# Editing a nanobody against a Halomonas DUF4129 protein

The target is a DUF4129 domain-containing protein from Halomonas, and the sequence used here may be a single domain of it.

Target sequence: MADILSWTSLAMTGAGLFVGHILGRKQEKDNRNYHALVPIKEKLYAALDNKRDYVGWQAPTEEDIHRAIARLSKKKALKLSPLFSEYIDAQTFCLRTSEYGEPDFTVEQMSRYRQAADDLLKNL

The binder is a 121-residue nanobody with this starting sequence: QVQLVESGGGLVQAGGSLRLSCAASGYDINDYSMGWFRQAPGKEREGVAAMRTLFGSELYADSVKGRFTISRDKGKNTVYLQMDSLKPEDTATYYCAAFSSRYNSPGLAHWGQGTQVTVSS

Computed backbone of the complex, before any changes:
């Protein structure tokens, strides 16, 4: 009786610690992913202000996205990878000059960039 | 100082080929995204081809896909644009650009002075 109860109590404690460890690891991963993406969200919103359609100095850079990817779980990084890639590709052809503001590029390239930024923001 | 110097432009007949070079100094091109842009008089600037630092992916404008190839030579710190099957519509000043991913200055690029490509009929 006492040995069975002691073994059962130890097994239930071990199972509780194991489940708590698994849930704690999941929560920590979710928090890490959230914090990795906050800077990208903030910059996209800042670049969207008052219907600017993501044009502006505040927009995320390739380095910002690289840093976010490095902090994401592999599963989350793979899920977002197509959106990140399209955003960087579209931004690449809409480079700002150092001269006074808006990119001066084709309507098609600007439209691709704005769509890529919108799609990225909606899926963060 | 970051400097980009383009070369290899010139006059060529339609259907011909040219190879543009962009020699970089003051930084390692392997740490930067590199690209080629073009502008004809009276027209908007057009992105032509680029290479990203993250994955080494190549990006091309639809108007040049299958005809133009971007590449880099790590040892010479140089980026190339191979232009085949050239058309009169490809006539423009071609610029090399470097986009830093290391600074918190989104969209800022360093530009070369350009090289002229003229494609005659």
């Amino acid at each position: 009786m006492a040995d069975i109860l002691s073994w059962t109590s130890l097994a239930m404690t071990g199972a509780g610690l194991f489940v708590g460890h698994i849930l704690g690891r999941k929560q920590e991963k979710d928090n890490r992913n959230y914090h990795a993406l906050v800077p990208i969200k903030e910059k996209l919103y800042a670049a969207l202000d008052n219907k600017r359609d993501y044009v502006g100095w505040q927009a995320p850079t390739e380095e910002d996205i690289h840093r976010a990817i490095a902090r994401l779980s592999k599963k989350k990084a793979l899920k977002l990878s197509p959106l990140f890639s399209e955003y960087i590709d579209a931004q690449t052809f809409c480079l700002r000059t150092s001269e006074y503001g808006e990119p001066d590029f084709t309507v098609e390239q600007m439209s691709r960039y704005r769509q890529a930024a919108d799609d990225l923001l909606k899926n963060l | 100082q970051v400097q980009l110097v383009e070369s290899g432009g010139g006059l060529v007949q339609a259907g011909g080929s040219l190879r543009l070079s962009c020699a970089a100094s003051g930084y390692d091109i392997n740490d930067y995204s590199m690209g080629w842009f073009r502008q004809a008089p009276g027209k908007e600037r057009e992105g032509v081809a680029a290479m990203r630092t993250l994955f080494g992916s190549e990006l091309y404008a639809d108007s040049v896909k299958g005809r133009f190839t971007i590449s880099r030579d790590k040892g010479k710190n140089t980026v190339y644009l191979q232009m085949d099957s050239l058309k009169p519509e490809d006539t423009a000043t071609y610029y090399c650009a470097a986009f830093s991913s290391r600074y918190n200055s989104p969209g800022l690029a360093h530009w070369g002075q350009g090289t002229q490509v003229t494609v005659s009929s």

The target's site includes helical stretches around E62–I69 and I88–F93, with loops around V55–T61 and L95–T106. Numbering is sequential along each chain and follows no antibody scheme. Binding was never measured, and every structure and outcome here is a computer prediction.

Each step edits the binder and compares the result with the parent sequence, the best design up to that point.

## Step 1

What does R102→V + N104→R do in CDR3? The pair is predicted to destabilize the complex severely. In the parent, binder R102 rests against target E63, while binder N104 has no steady partner. The variant has no reliable pose, so neither edit can be singled out.

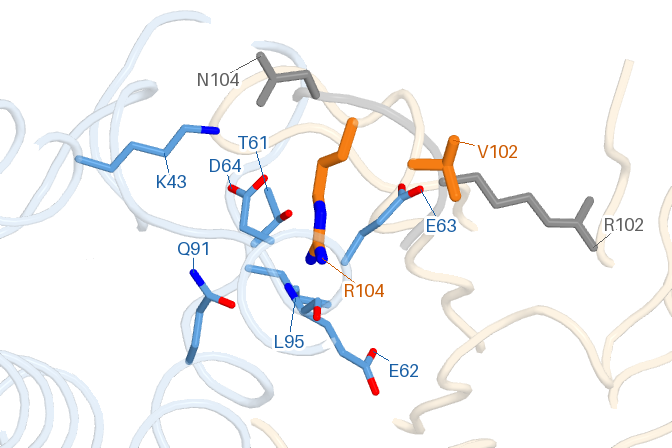
R102→V + N104→R overlaid on the parent's pose near target T61, E62 and E63, with old side chains gray, new ones orange and target residues blue. These views use one predicted model apiece and draw its polar contacts as dashes; the discussion ignores those that don't recur across predictions.

## Step 2

How does R102→K fare alone? Predicted binding is improved, and this becomes the parent sequence. Lysine keeps both the positive charge and the packing against target E63, and its slimmer tip may fit better there. Elsewhere, binder E44 gains target D104, while binder F37 and F99 lose target F105 and T92, respectively.

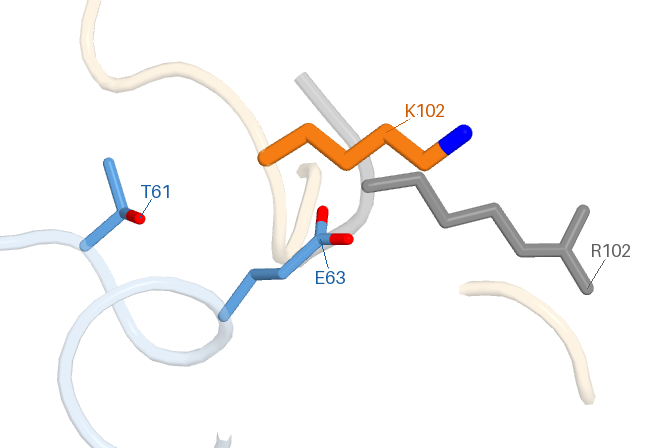
R102→K beside target T61 and E63.

## Step 3

What follows from T53→R + L59→P in CDR2? The variant is a better predicted binder, and both edits carry forward. Binder position 53 only grazes target E62, before and after. Proline keeps leucine's contacts with target D89 and F93 but gives up T92. Added charge near an acidic patch or a stiffer backbone could help, but the contacts show no clear cause.

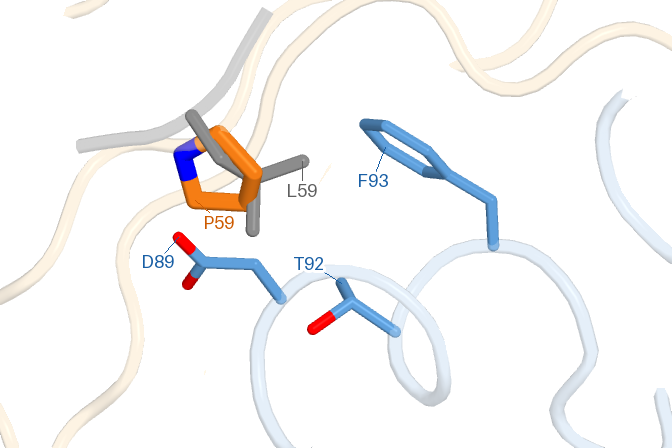
L59→P beside target D89, T92 and F93.

## Step 4

How does L54→Y + N104→I compare? It is predicted to bind far worse. Tyrosine keeps binder L54's contacts with target E62, E63 and H66. In this parent, binder N104 hydrogen-bonds to the backbone of target G56 and A59, whereas isoleucine packs against V55, W57, A59, T61 and L95. Losing the polar bonds may be costly, though tyrosine's bulk could also matter.

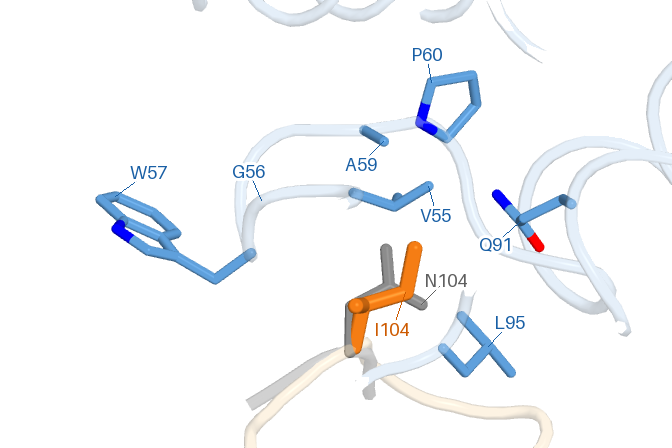
N104→I among target V55, G56, W57, A59 and L95.

## Step 5

What is the effect of L54→Q + S57→N? Predicted binding is essentially unchanged, so the parent stays. Glutamine trades packing on target E63 for a hydrogen bond to H66. Asparagine retains binder S57's bond to target D89 and also reaches S85 and I88. The extra polar contacts bring no net gain, perhaps because they replace bonds to water.

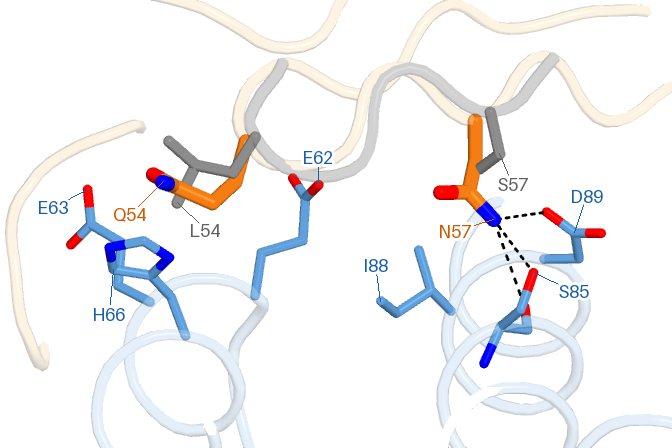
L54→Q + S57→N near target E62, H66, S85 and D89.

## Step 6

What happens with S57→P + F99→W? The result is a poorer predicted binder. Proline lacks serine's hydroxyl and loses the bond to target D89. In CDR3, tryptophan keeps phenylalanine's contact with target L95 and adds T92. Binder R52 also shifts its salt bridge from target E62 to D89. The lost bond is one plausible cause, though both edits could contribute.

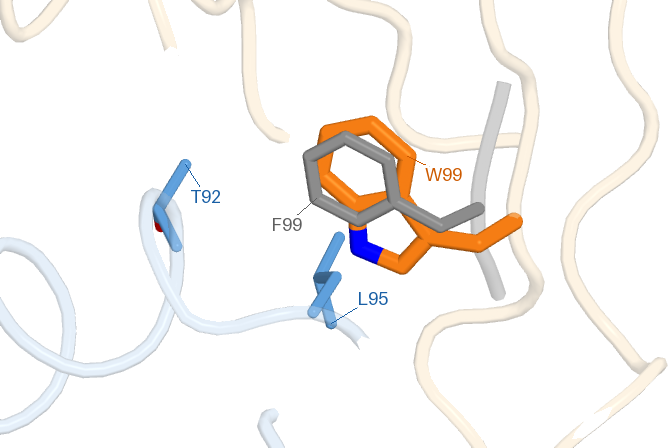
F99→W beside target T92 and L95.

## Step 7

How does R52→T + N104→P fare? Predicted binding holds about level, and neither edit is kept here. Binder R52 forms a salt bridge with target E62 and hydrogen bonds with I88 and T92, whereas threonine only packs on I88. Proline gives up asparagine's bonds and just brushes target W57. New packing, binder R45 on target P103 and binder P106 on target W57, may compensate.

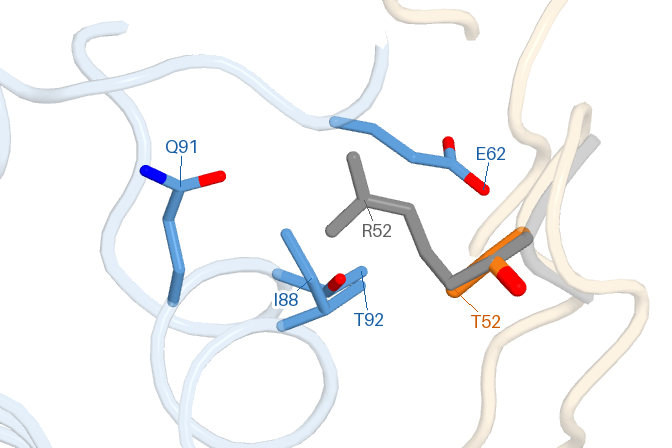
R52→T near target E62, I88 and T92.

## Step 8

What does S33→G + L54→M change? Predicted binding hardly moves, and the parent stands. In CDR1, glycine drops serine's hydrogen bond to target E62, although binder R53 gains a backbone bond to that residue. Methionine, flexible and hydrophobic, reproduces leucine's contacts with target E62, E63 and H66, which may explain why it is tolerated.

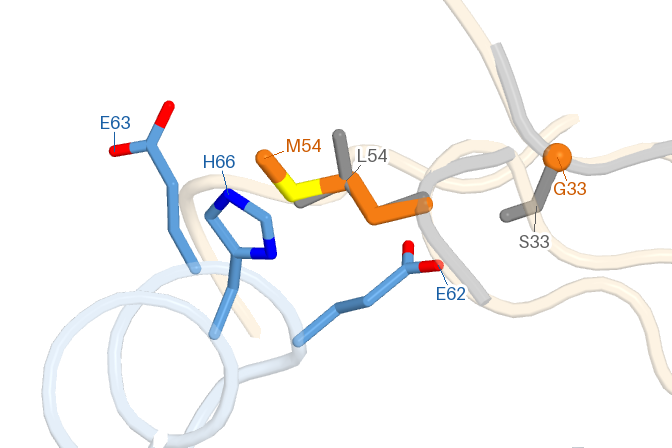
S33→G + L54→M near target E62, E63 and H66.

## Step 9

What comes of F55→Y + Y103→L? Predicted binding is reduced. Binder F55, in CDR2, sits against a largely hydrophobic patch of target I65, I69, F84 and I88. Tyrosine keeps the isoleucines but loses F84 and E62, including a backbone bond to the latter. Its hydroxyl may suit the patch poorly, but leucine also loses binder Y103's faint contact with target T61.

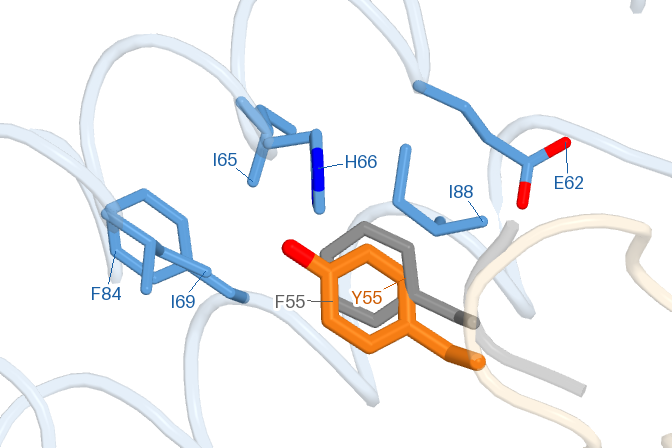
F55→Y among target E62, I65, I69, F84 and I88.

## Step 10

What does R53→N do alone? Predicted binding is about the same, so arginine stays. Both side chains merely skim target E62. Positive charge seems unnecessary here, which weakens the charge explanation for step 3.

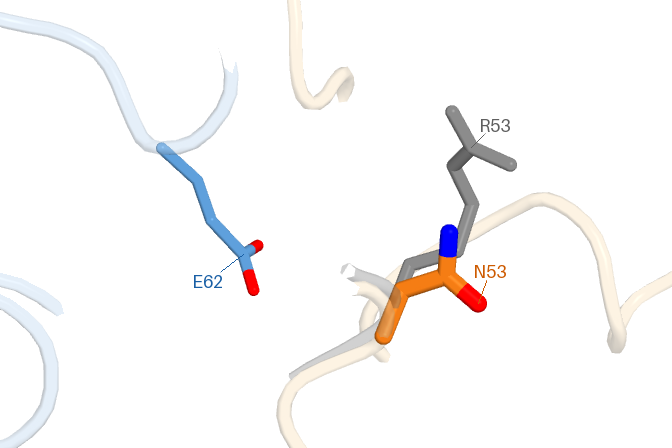
R53→N near target E62.

## Step 11

How does L54→V compare? This edit is predicted to destabilize the complex. Valine still contacts target E62 and H66, but both it and binder K102 lose contact with target E63. A short, β-branched side chain probably covers this helix less well. Glutamine also missed E63 in step 5, but it added a bond to H66 and came with another edit.

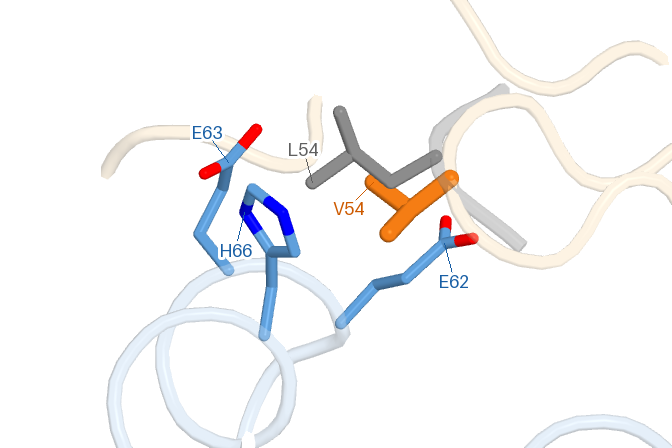
L54→V beside target E62, E63 and H66.

## Step 12

What results from R52→T + G107→Q? The pair is predicted to stabilize the complex and joins the parent sequence. Threonine again keeps only target I88. In CDR3, glutamine hydrogen-bonds to target E99 where glycine had no steady contact, and binder R53 gains a backbone bond to target E62. Since R52→T was part of a neutral pair in step 7, glutamine is a plausible contributor, though it is never tested alone.

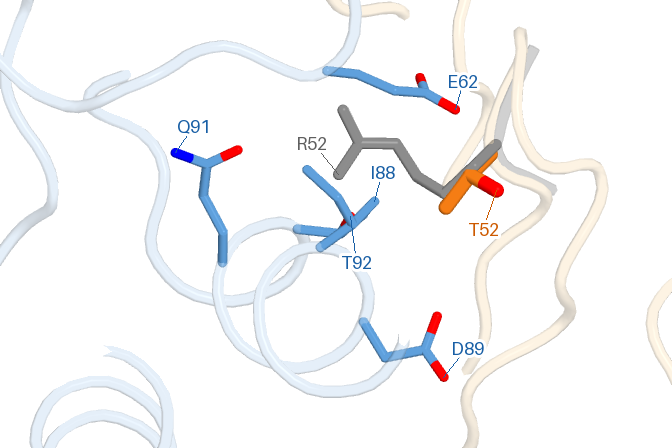
R52→T near target E62, I88 and T92.

## Step 13

How does S33→H + N104→Y fare? The variant is predicted to bind worse. Histidine keeps the bond to target E62 and adds packing. Tyrosine replaces asparagine's bonds with packing on target V55, T61, Q91 and L95 and bonds to W57, E62 and Q91. These richer contacts do not explain the decline, though two larger side chains may crowd the interface.

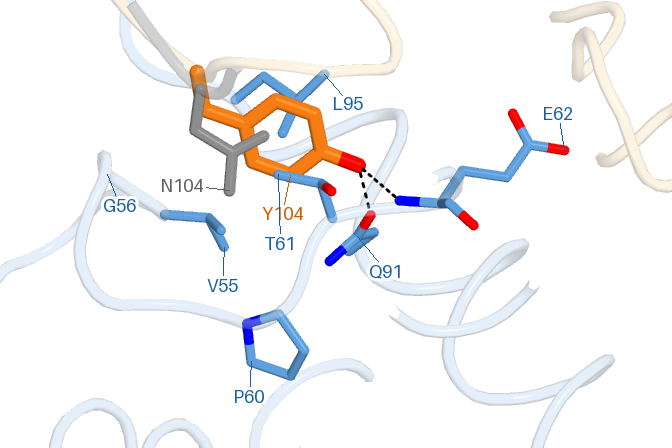
N104→Y among target V55, T61, E62, Q91 and L95.

## Step 14

What is the effect of Y103→S? Predicted binding is little changed, and the parent is retained. Tyrosine hardly meets target T61, while serine hydrogen-bonds to target E63 and D64. Binder R53 also gains a salt bridge to target E63. However, binder K102 loses its packing there and binder N104 loses both its bonds, so gains and losses may cancel.

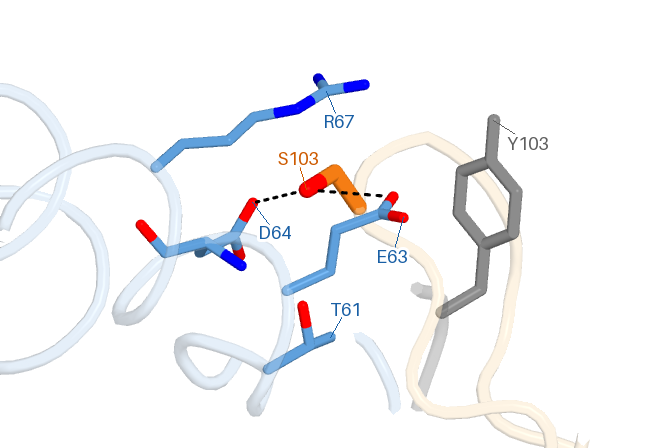
Y103→S near target T61, E63 and D64, with the old binder overlaid on the new pose.

## Step 15

What happens with P59→R + N104→Q? Predicted binding is sharply reduced. The parent's P59 lies against target D89 and F93, and its N104 bonds to the backbone of target G56 and A59. Both replacements are longer and might not fit, but without a dependable pose the cause remains open.

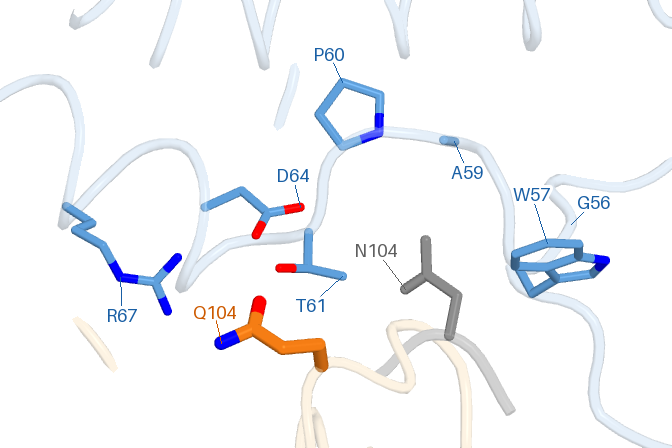
N104→Q overlaid on the parent's pose near target G56, W57 and A59.

## Step 16

How does P59→L + F99→K compare? It is a much poorer predicted binder. Leucine restores its original contacts with target D89, T92 and F93. Lysine keeps target L95, loses T97 and bonds to Q91, placing a charge where an aromatic ring sat. Binder framework residues E44, R45 and E46 each lose a contact within target D104–T106. Lysine is the likelier cause, since earlier parents tolerated leucine, but neither edit is isolated.

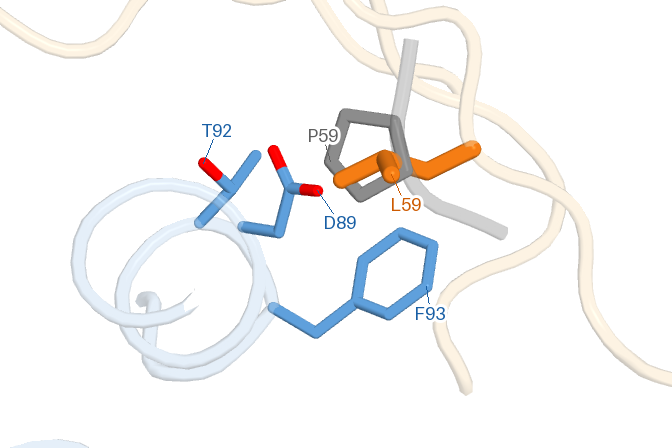
P59→L beside target D89, T92 and F93.

## Step 17

What does L54→K + N104→S do? The pair is predicted to destabilize the complex greatly. Lysine swaps packing on target E63 for a salt bridge. Serine loses asparagine's bonds and only brushes target K43, W57 and T61. Binder S101 also loses its backbone bonds to target T61 and E63, suggesting that CDR3 sits less securely.

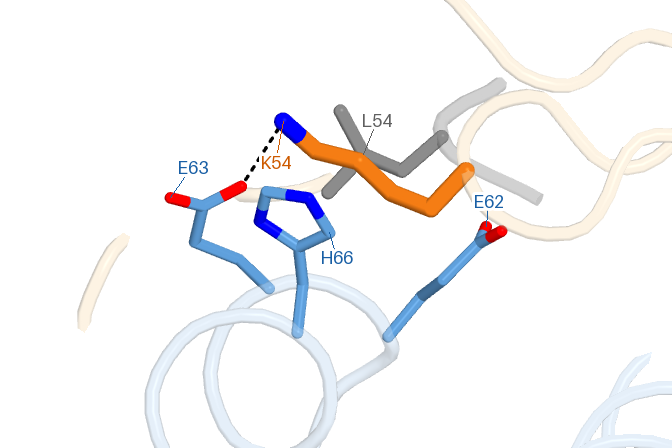
L54→K beside target E62, E63 and H66.

## The resulting design

The best design comes from step 12 and carries R52→T + T53→R + L59→P + R102→K + G107→Q. It is predicted to bind far better than the starting nanobody, with moderate confidence in the modelled interface.

Final sequence: QVQLVESGGGLVQAGGSLRLSCAASGYDINDYSMGWFRQAPGKEREGVAAMTRLFGSEPYADSVKGRFTISRDKGKNTVYLQMDSLKPEDTATYYCAAFSSKYNSPQLAHWGQGTQVTVSS

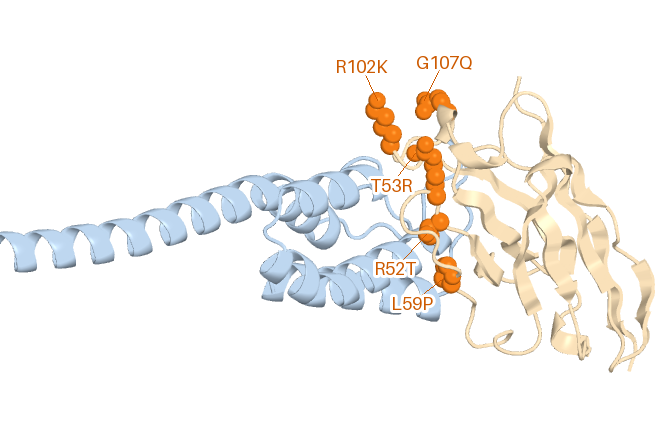
The whole final complex, with the target pale blue, the binder pale orange and side chains that differ from the start shown as orange spheres.

## What the predictions favor

On the target's E62–I69 helix, the predictions favor leucine at binder position 54, with methionine or glutamine tolerated in paired edits, and phenylalanine at 55 against the hydrophobic patch. Binder S101 adds backbone bonds, and lysine outperforms arginine at binder position 102, beside target E63.

Along target I88–F93, the favored binder has a small T52, a hydrogen-bond donor at 57 and a compact P59. The target's following loop meets the binder's aromatic F99 and W111, its P106 and polar Q107, and framework residues 44–46. Binder positions 53 and 103 tolerate the small polar residues tried alone.

The predictions argue against valine at binder position 54 and, less directly, against tyrosine at 55, proline at 57 and lysine at 99. Asparagine is the safest choice at binder position 104: every replacement except proline belongs to a poorer predicted binder, although each comes with a second edit. Extra contacts alone are no reliable guide to better predicted binding.